Engineer: The site on this LXG domain-containing protein is largely helical, with aromatic and aliphatic side chains lying among glutamates. A binder must cover that greasy surface without stranding charges away from water. Ours is a nanobody.

Target: MELIFQDQKIQLHNASSADDIIAKMNELLDKGYYFSHFIADGKSIFDEHEEFLKQHAGNIIVLEVYAKTVKEFVNELLLETEMYVEGALPELGGLAEEFYDNPTADSWTKMDQLLGGLQWINQMLMTIGKTEAIPSNWEGYLSVSSAMQEEIRNLAEALKNEDHVLAGDIIQYELISNFEALNEQVKQTIDNEGTRYDFN

Starting design: QVQLVESGGGLVQPRGSLRLSCAASGFTVSKAIVSWYRQAPGKEREMVSTIYYNPSLKNYSDSVKGRFTISRDNAKNTVYLHMNSLKPEDTAVYYCNALSGLLFPWGQGTQVTVSS

Computed backbone of the complex, before any changes:
């Protein structure tokens, strides 16, 4: 089997395991690329690539590796973030109302999960900040991140004190605004420096 | 009920391989951002790998990049972490987590031990 990435070609033993093939692929990609998919003898494999290799590796003549650049990775990560934020925003107002009107055990579960989602946003921003493809509007992202971190602390204190009205107010008047501000920064980056893909 | 269940952990020799599974119920993994985390004794929990809504988008921490592969099987509603060239420093409890709307469930974890 011949393993190809860009201008690099490696001959692999025909009895190579799926594990060995994936290991060699990852060596070719190094730190500069994010794996996307295989093309095996002209057929594109986007999912279940380990299982595909286990079943077909002995019969593959040419395996081409396709990967994303750092800029493509950041652009697509921002598209994913936009999708997450737009899915979360409609639920936040309802959660605020639940806290205004005697939160149930389910309301508290949703609140704990919201705190987890806020931590994920911070992790996503740290991931982008470590790349060489930082958005030109990065200061706007840092401003939103700083505001979100402050509201996470305020929300945690309100929950510790069982101040349900304050918890609802923080969601309604601070976190919704923070999510909208984040989404605005994301849209600006994609529209000015990126590429919008159709998710249908 | 929303749940994640990890499996496939165990004891393995250095340079060995292992496949972890994260089986989801109560939501669809293709509509979630799914991550693997790990926590070694005396250390903070760290992100290992993430697979996004578009499964062609994946991320790996620098410590595992080039050795680990994340994948998704929509028919089985399961995310996998394929671990190659395992080292003693990969010894940890591995957790999966999902993000979908306001959902942010964690699994209970599976132990991976790499010994000489």
């Amino acid at each position: 089997m011949e393993l190809i990435f860009q201008d690099q070609k490696i001959q692999l033993h025909n009895a190579s395991s799926a594990d060995d093939i994936i290991a060699k692929m990852n060596e070719l990609l190094d730190k500069g690329y994010y794996f996307s998919h295989f093309i095996a003898d002209g057929k594109s494999i986007f999912d279940e690539h380990e299982e595909f290799l286990k079943q077909h590796a002995g019969n593959i003549i040419v395996l081409e590796v396709y990967a994303k650049t750092v800029k493509e990775f950041v652009n697509e990560l921002l598209l994913e973030t936009e999708m997450y934020v737009e899915g979360a925003l409609p639920e936040l107002g309802g959660l605020a109302e639940e806290f205004y009107d005697n939160p149930t055990a389910d309301s508290w579960t949703k609140m704990d999960q919201l705190l987890g989602g806020l931590q994920w946003i911070n992790q996503m921003l740290m991931t982008i900040g470590k790349t060489e493809a930082i958005p030109s509007n990065w200061e706007g992202y840092l401003s939103v991140s700083s505001a979100m971190q402050e509201e996470i602390r305020n929300l945690a204190e309100a929950l510790k004190n069982e101040d349900h009205v304050l918890a609802g107010d923080i969601i309604q008047y601070e976190l919704i605004s923070n999510f909208e501000a984040l989404n605005e920064q994301v849209k600006q980056t994609i529209d000015n420096e990126g590429t919008r893909y159709d998710f249908n | 009920q929303v749940q994640l269940v990890e499996s496939g952990g165990g004891l393995v020799q250095p340079r060995g391989s292992l496949r972890l599974s994260c089986a989801a119920s109560g939501f669809t993994v293709s509509k979630a951002i799914v991550s693997w985390y790990r926590q070694a004794p005396g250390k903070e929990r760290e992100m290992v790998s993430t697979i996004y809504y578009n499964p062609s988008l994946k991320n790996y921490s620098d410590s595992v990049k080039g050795r680990f592969t994340i994948s998704r099987d929509n028919a089985k509603n399961t995310v996998y972490l394929h671990m190659n060239s395992l080292k003693p420093e990969d010894t940890a409890v591995y957790y999966c987590n999902a993000l979908s709307g306001l959902l942010f469930p964690w699994g209970q974890g599976t132990q991976v031990t790499v010994s000489s």

Analyst: The structures, and every verdict on whether binding rises, falls or holds, are computed rather than measured. Numbering runs sequentially along each chain, not by an antibody scheme. Each trial mutates the reference, meaning the best binder so far.

Engineer: In CDR2, Y53 lies against target E80 and M83, its backbone hydrogen-bonded to E80. Is Y53R an improvement or a regression?

Analyst: A predicted regression. Arginine keeps the backbone bond and M83 but no longer packs against E80, suggesting that the ring's fit matters more than an opposite charge.

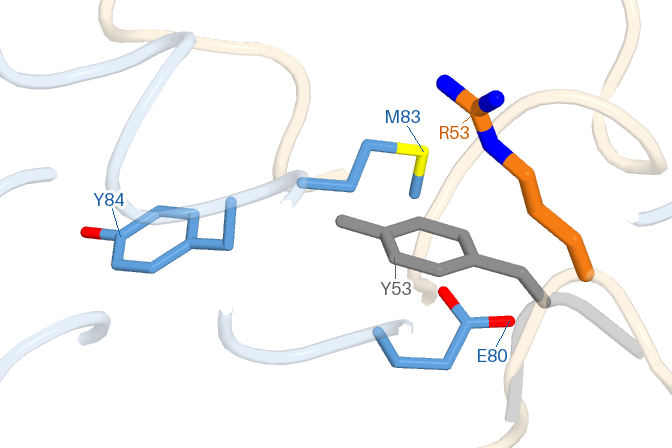
Y53R, with the old side chain gray, the new one orange, and target E80, M83 and Y84 blue. These views use one predicted model apiece and draw its polar contacts as dashes; the text follows the consensus of the predictions, so the two can differ.

Engineer: S56 in CDR2 grazes target K68, while L102 in CDR3 rests on target E91 and L92. Would you expect S56T with L102F to help engagement?

Analyst: No, the pair is predicted to hinder it. T56 gains target F46 and a hydrogen bond to K68, but F102 trades L92 for Q113. Binder F104 loses some packing, perhaps crowded by the new ring.

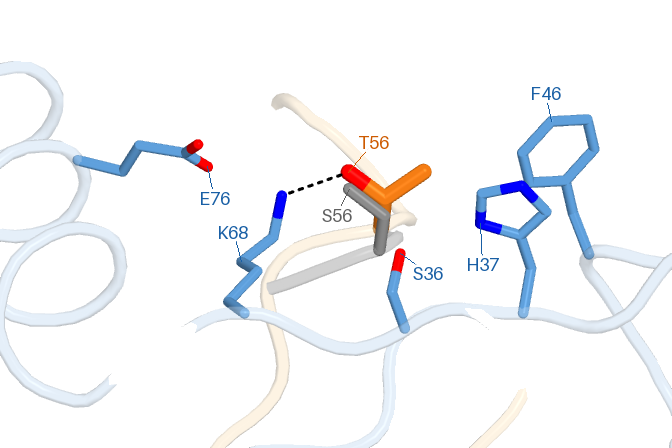
S56T beside target S36, F46 and K68.

Engineer: Next to L102, binder L103 only brushes target Q113. Might L102R with L103F bind more poorly?

Analyst: Yes, poorer binding is expected. The pose shifts, R102 merely skims target G87 and E91, and F103 adds little. Losing the leucine packing at 102 is a plausible cause.

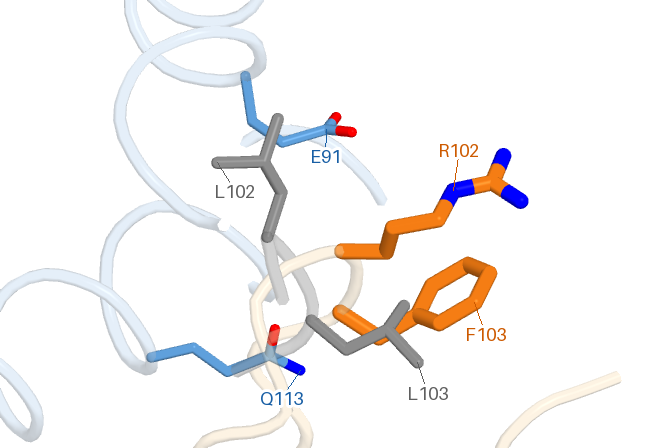
L102R and L103F near target E91 and Q113, with the old binder laid onto the new pose.

Engineer: CDR2's N59 touches target F73, and S56 has only glancing contacts. Does S56K with N59Y represent an improvement?

Analyst: No, predicted binding is neither better nor worse, so neither is kept. K56 meets target H37 and F46 and makes a backbone hydrogen bond with S36, while Y59 spans F73 and T127. Binder Y37 loses target Q123, possibly offsetting these gains.

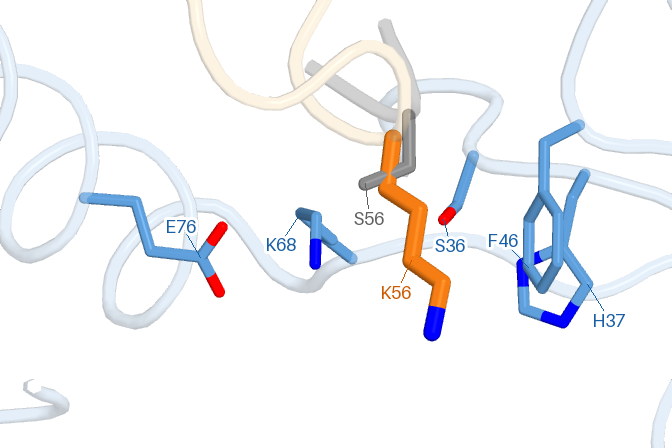
S56K beside target S36, H37 and F46.

Engineer: L99 in CDR3 sits against target Y84 and W120. Which way does affinity move with L99K?

Analyst: Sharply downward in the prediction, with no reliable pose. That aromatic patch probably accommodates a buried charge poorly.

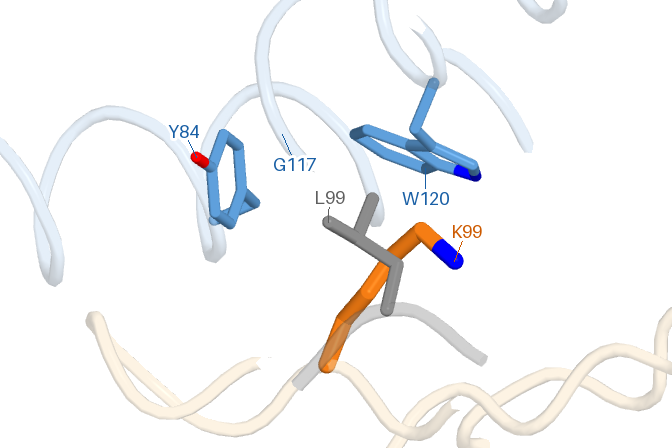
L99K with target Y84, G117 and W120.

Engineer: CDR3's F104 covers target Q113, G116, G117 and W120. Would F104N strengthen the grip?

Analyst: No, the modelled grip weakens greatly, and the binder's placement is uncertain. Glycines leave a flat stretch of helix, which a ring probably covers better than a small amide.

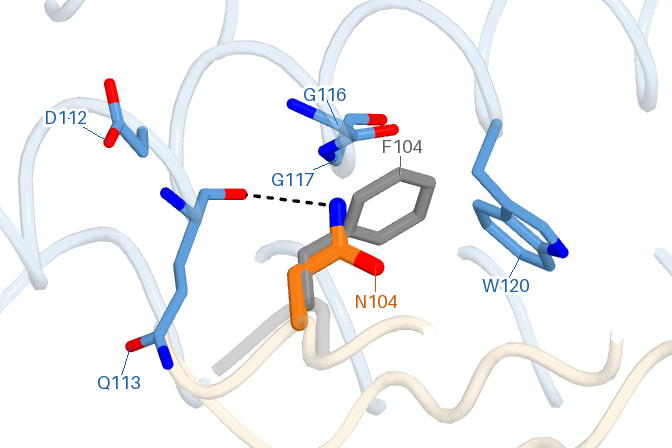
F104N with target Q113, G116, G117 and W120.

Engineer: Suppose F104N comes with Y53S, removing the ring beside target E80 and M83 too. Improvement or regression?

Analyst: A predicted regression. S53 hydrogen-bonds to E80, but N104 finds no lasting contact, so lost aromatic packing is the likely cost. The contacts don't explain why this is milder than F104N alone.

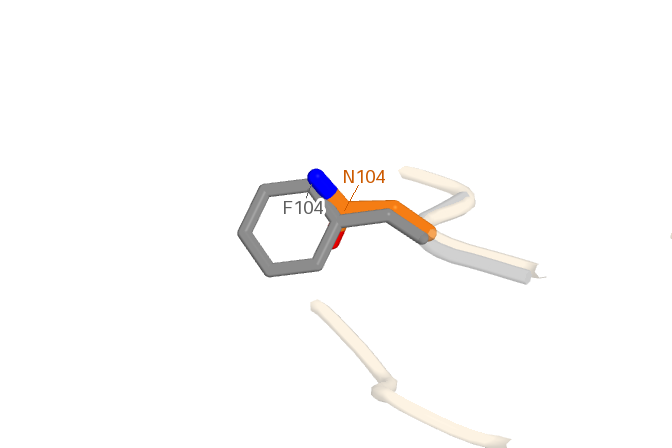
F104N, with the old binder laid onto the new pose and no target residue near enough to draw.

Engineer: CDR3's G101 skims target Y84, A88 and E91, near where L99 meets Y84 and W120. Would L99I with G101Y help?

Analyst: No, it is expected to hinder binding severely. No trustworthy pose emerges. Either branching at 99 or bulk at 101 could keep the loop from seating.

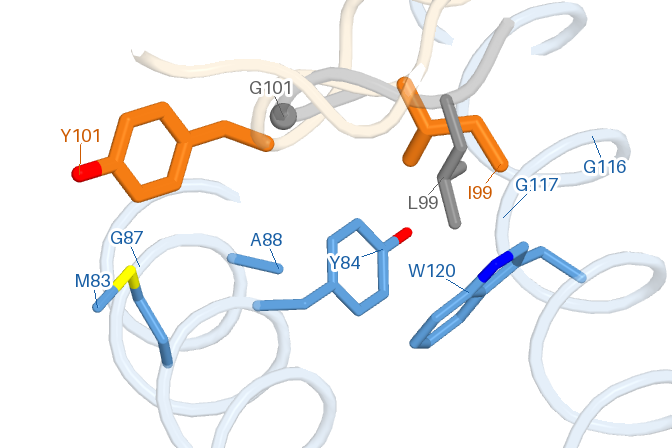
L99I and G101Y with target Y84, A88 and W120.

Engineer: CDR2's N54 has a backbone hydrogen bond with target E80. Might N54L, with G101S at that lightly touching glycine, bind more poorly?

Analyst: Yes, far poorer binding is predicted, without a dependable pose. Leucine may sit badly beside the acid, or the CDR3 loop may need glycine.

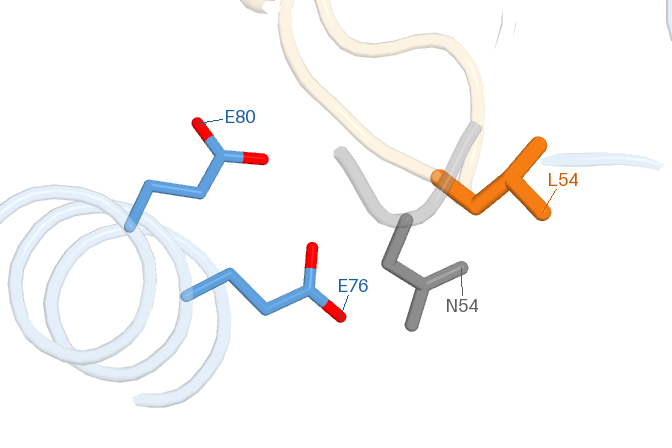
N54L beside target E76 and E80.

Engineer: I33 in CDR1 leans on target W120, and L102 on E91 and L92. Is I33D with L102I an improvement?

Analyst: No, a computed regression, with the pose unresolved. A carboxylate against tryptophan seems unfavorable, though this trial cannot separate the two mutations.

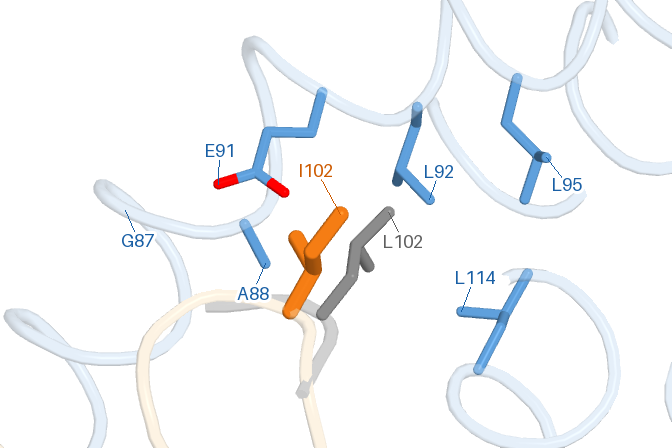
L102I near target A88, E91, L92 and L95, with the variant laid onto the earlier pose.

Engineer: CDR2's L57 nestles among target K68, F73, E76, L77 and E80, while Y53 meets E80 and M83. Where does affinity go with Y53V and L57W?

Analyst: Predicted affinity falls steeply, and no convincing pose remains. Tryptophan may overfill the leucine's niche, while valine gives up a broad ring.

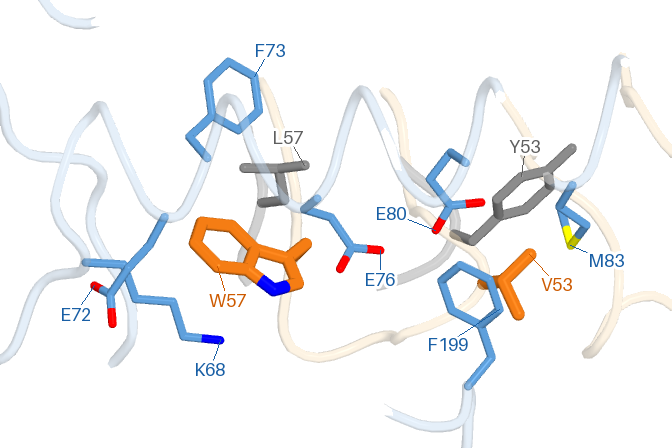
L57W and Y53V with target K68, F73, E76, E80 and M83.

Engineer: Would L57V in that same niche, plus L103Y at the edge of target Q113, strengthen the grip?

Analyst: No, the predicted grip is much weaker, again without a settled pose. Valine may be too short to fill the space, although the tyrosine could share the blame.

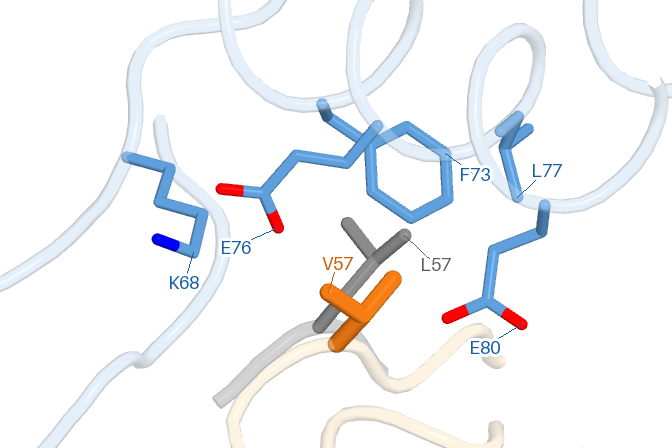
L57V among target K68, F73, E76, L77 and E80.

Engineer: The reference is still the starting design, with N59 on target F73 and L102 on E91 and L92. Is N59Y with L102I an improvement or a regression?

Analyst: A large predicted improvement, and both mutations enter the reference. Y59 reaches target F73 and T127. I102 keeps the leucine's partners and adds A88, L95 and a backbone hydrogen bond with E91, so its shape may suit this helix better. Both appeared earlier in pairs that brought no gain, and neither appears alone, so the credit stays with the pair.

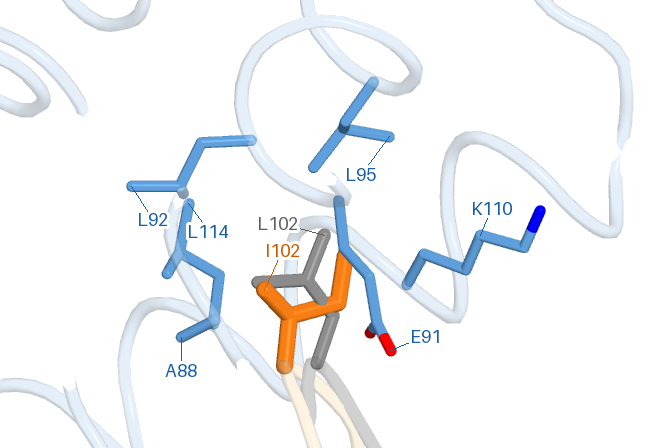
L102I among target A88, E91, L92 and L95.

Engineer: In this reference, N54 touches target F199 as well as bonding to E80. Would you expect N54S to help?

Analyst: Yes, it is predicted to help, and it is carried forward. Serine keeps both contacts. In the framework, R72 gains a backbone hydrogen bond with target D47, while R19 loses both a salt bridge to target E50 and a close approach to the like-charged target K54. The smaller residue may let the binder settle differently.

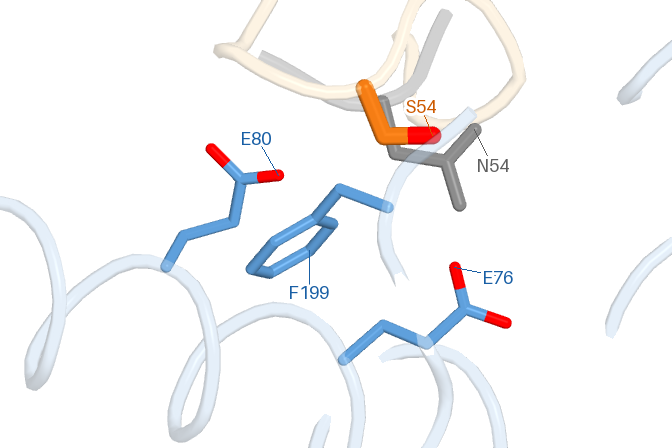
N54S beside target E76, E80 and F199.

Engineer: S54 now holds those contacts with target E80 and F199. Might S54I bind more poorly?

Analyst: Yes, much poorer binding is expected. Isoleucine adds packing against target E76 and E80, but binder S56 and F104 lose backbone hydrogen bonds, and binder M47 leaves target W120. Greasy bulk beside two acids is probably costly, which also fits the N54L pair.

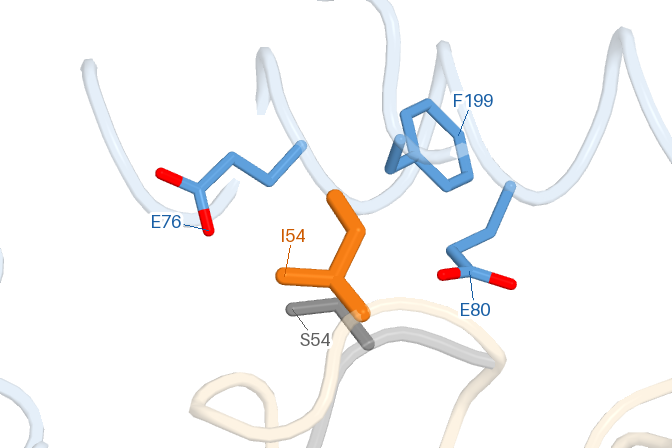
S54I beside target E76, E80 and F199.

Engineer: P105 in CDR3 hardly reaches target Q113. Does P105E represent an improvement?

Analyst: No, a predicted regression. Glutamate hydrogen-bonds to Q113, but binder I102 swaps target L92 for K110, and binder M47 loses W120. Proline may help by holding the loop's shape.

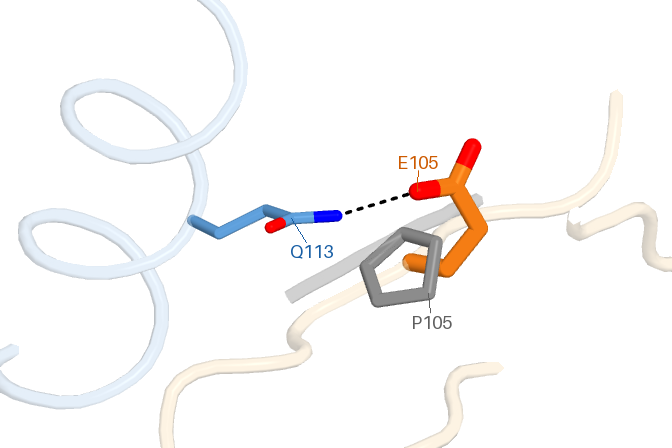
P105E beside target Q113.

Engineer: Which design comes out best, and what does this target want?

Analyst: The one carrying N54S, N59Y and L102I, which has a confidently modelled interface and is predicted to bind far better than the start.

Final design: QVQLVESGGGLVQPRGSLRLSCAASGFTVSKAIVSWYRQAPGKEREMVSTIYYSPSLKYYSDSVKGRFTISRDNAKNTVYLHMNSLKPEDTAVYYCNALSGILFPWGQGTQVTVSS

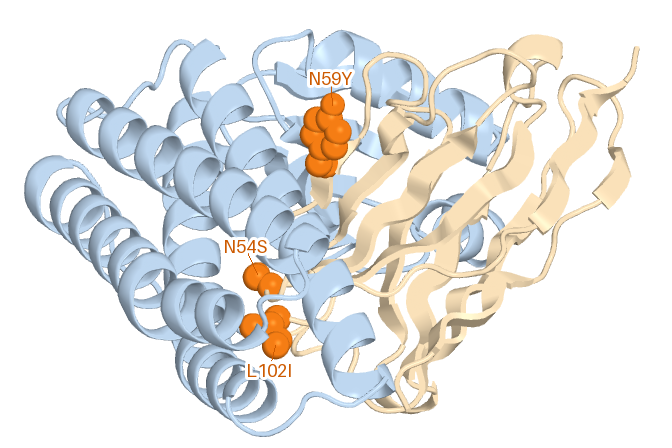
The final complex, with the target pale blue, the binder pale orange, and the side chains changed by N54S, N59Y and L102I as orange spheres.

Analyst: The predictions favor nonpolar cover for target W120 from binder I33, M47, Y52, L99 and F104, with the F104 ring also lying over the target's glycines. They favor I102 against the target helix from A88 to L95, together with Y59 on target F73. Around target E80, they favor backbone hydrogen bonds, a ring at binder position 53, a small polar serine at 54 and leucine at 57.

They disfavor arginine at 53, greasy bulk at 54, lysine at 99, a small amide at 104 and glutamate in place of P105. Keeping binder I33, L57 and G101 also looks prudent, though that evidence comes only from paired mutations.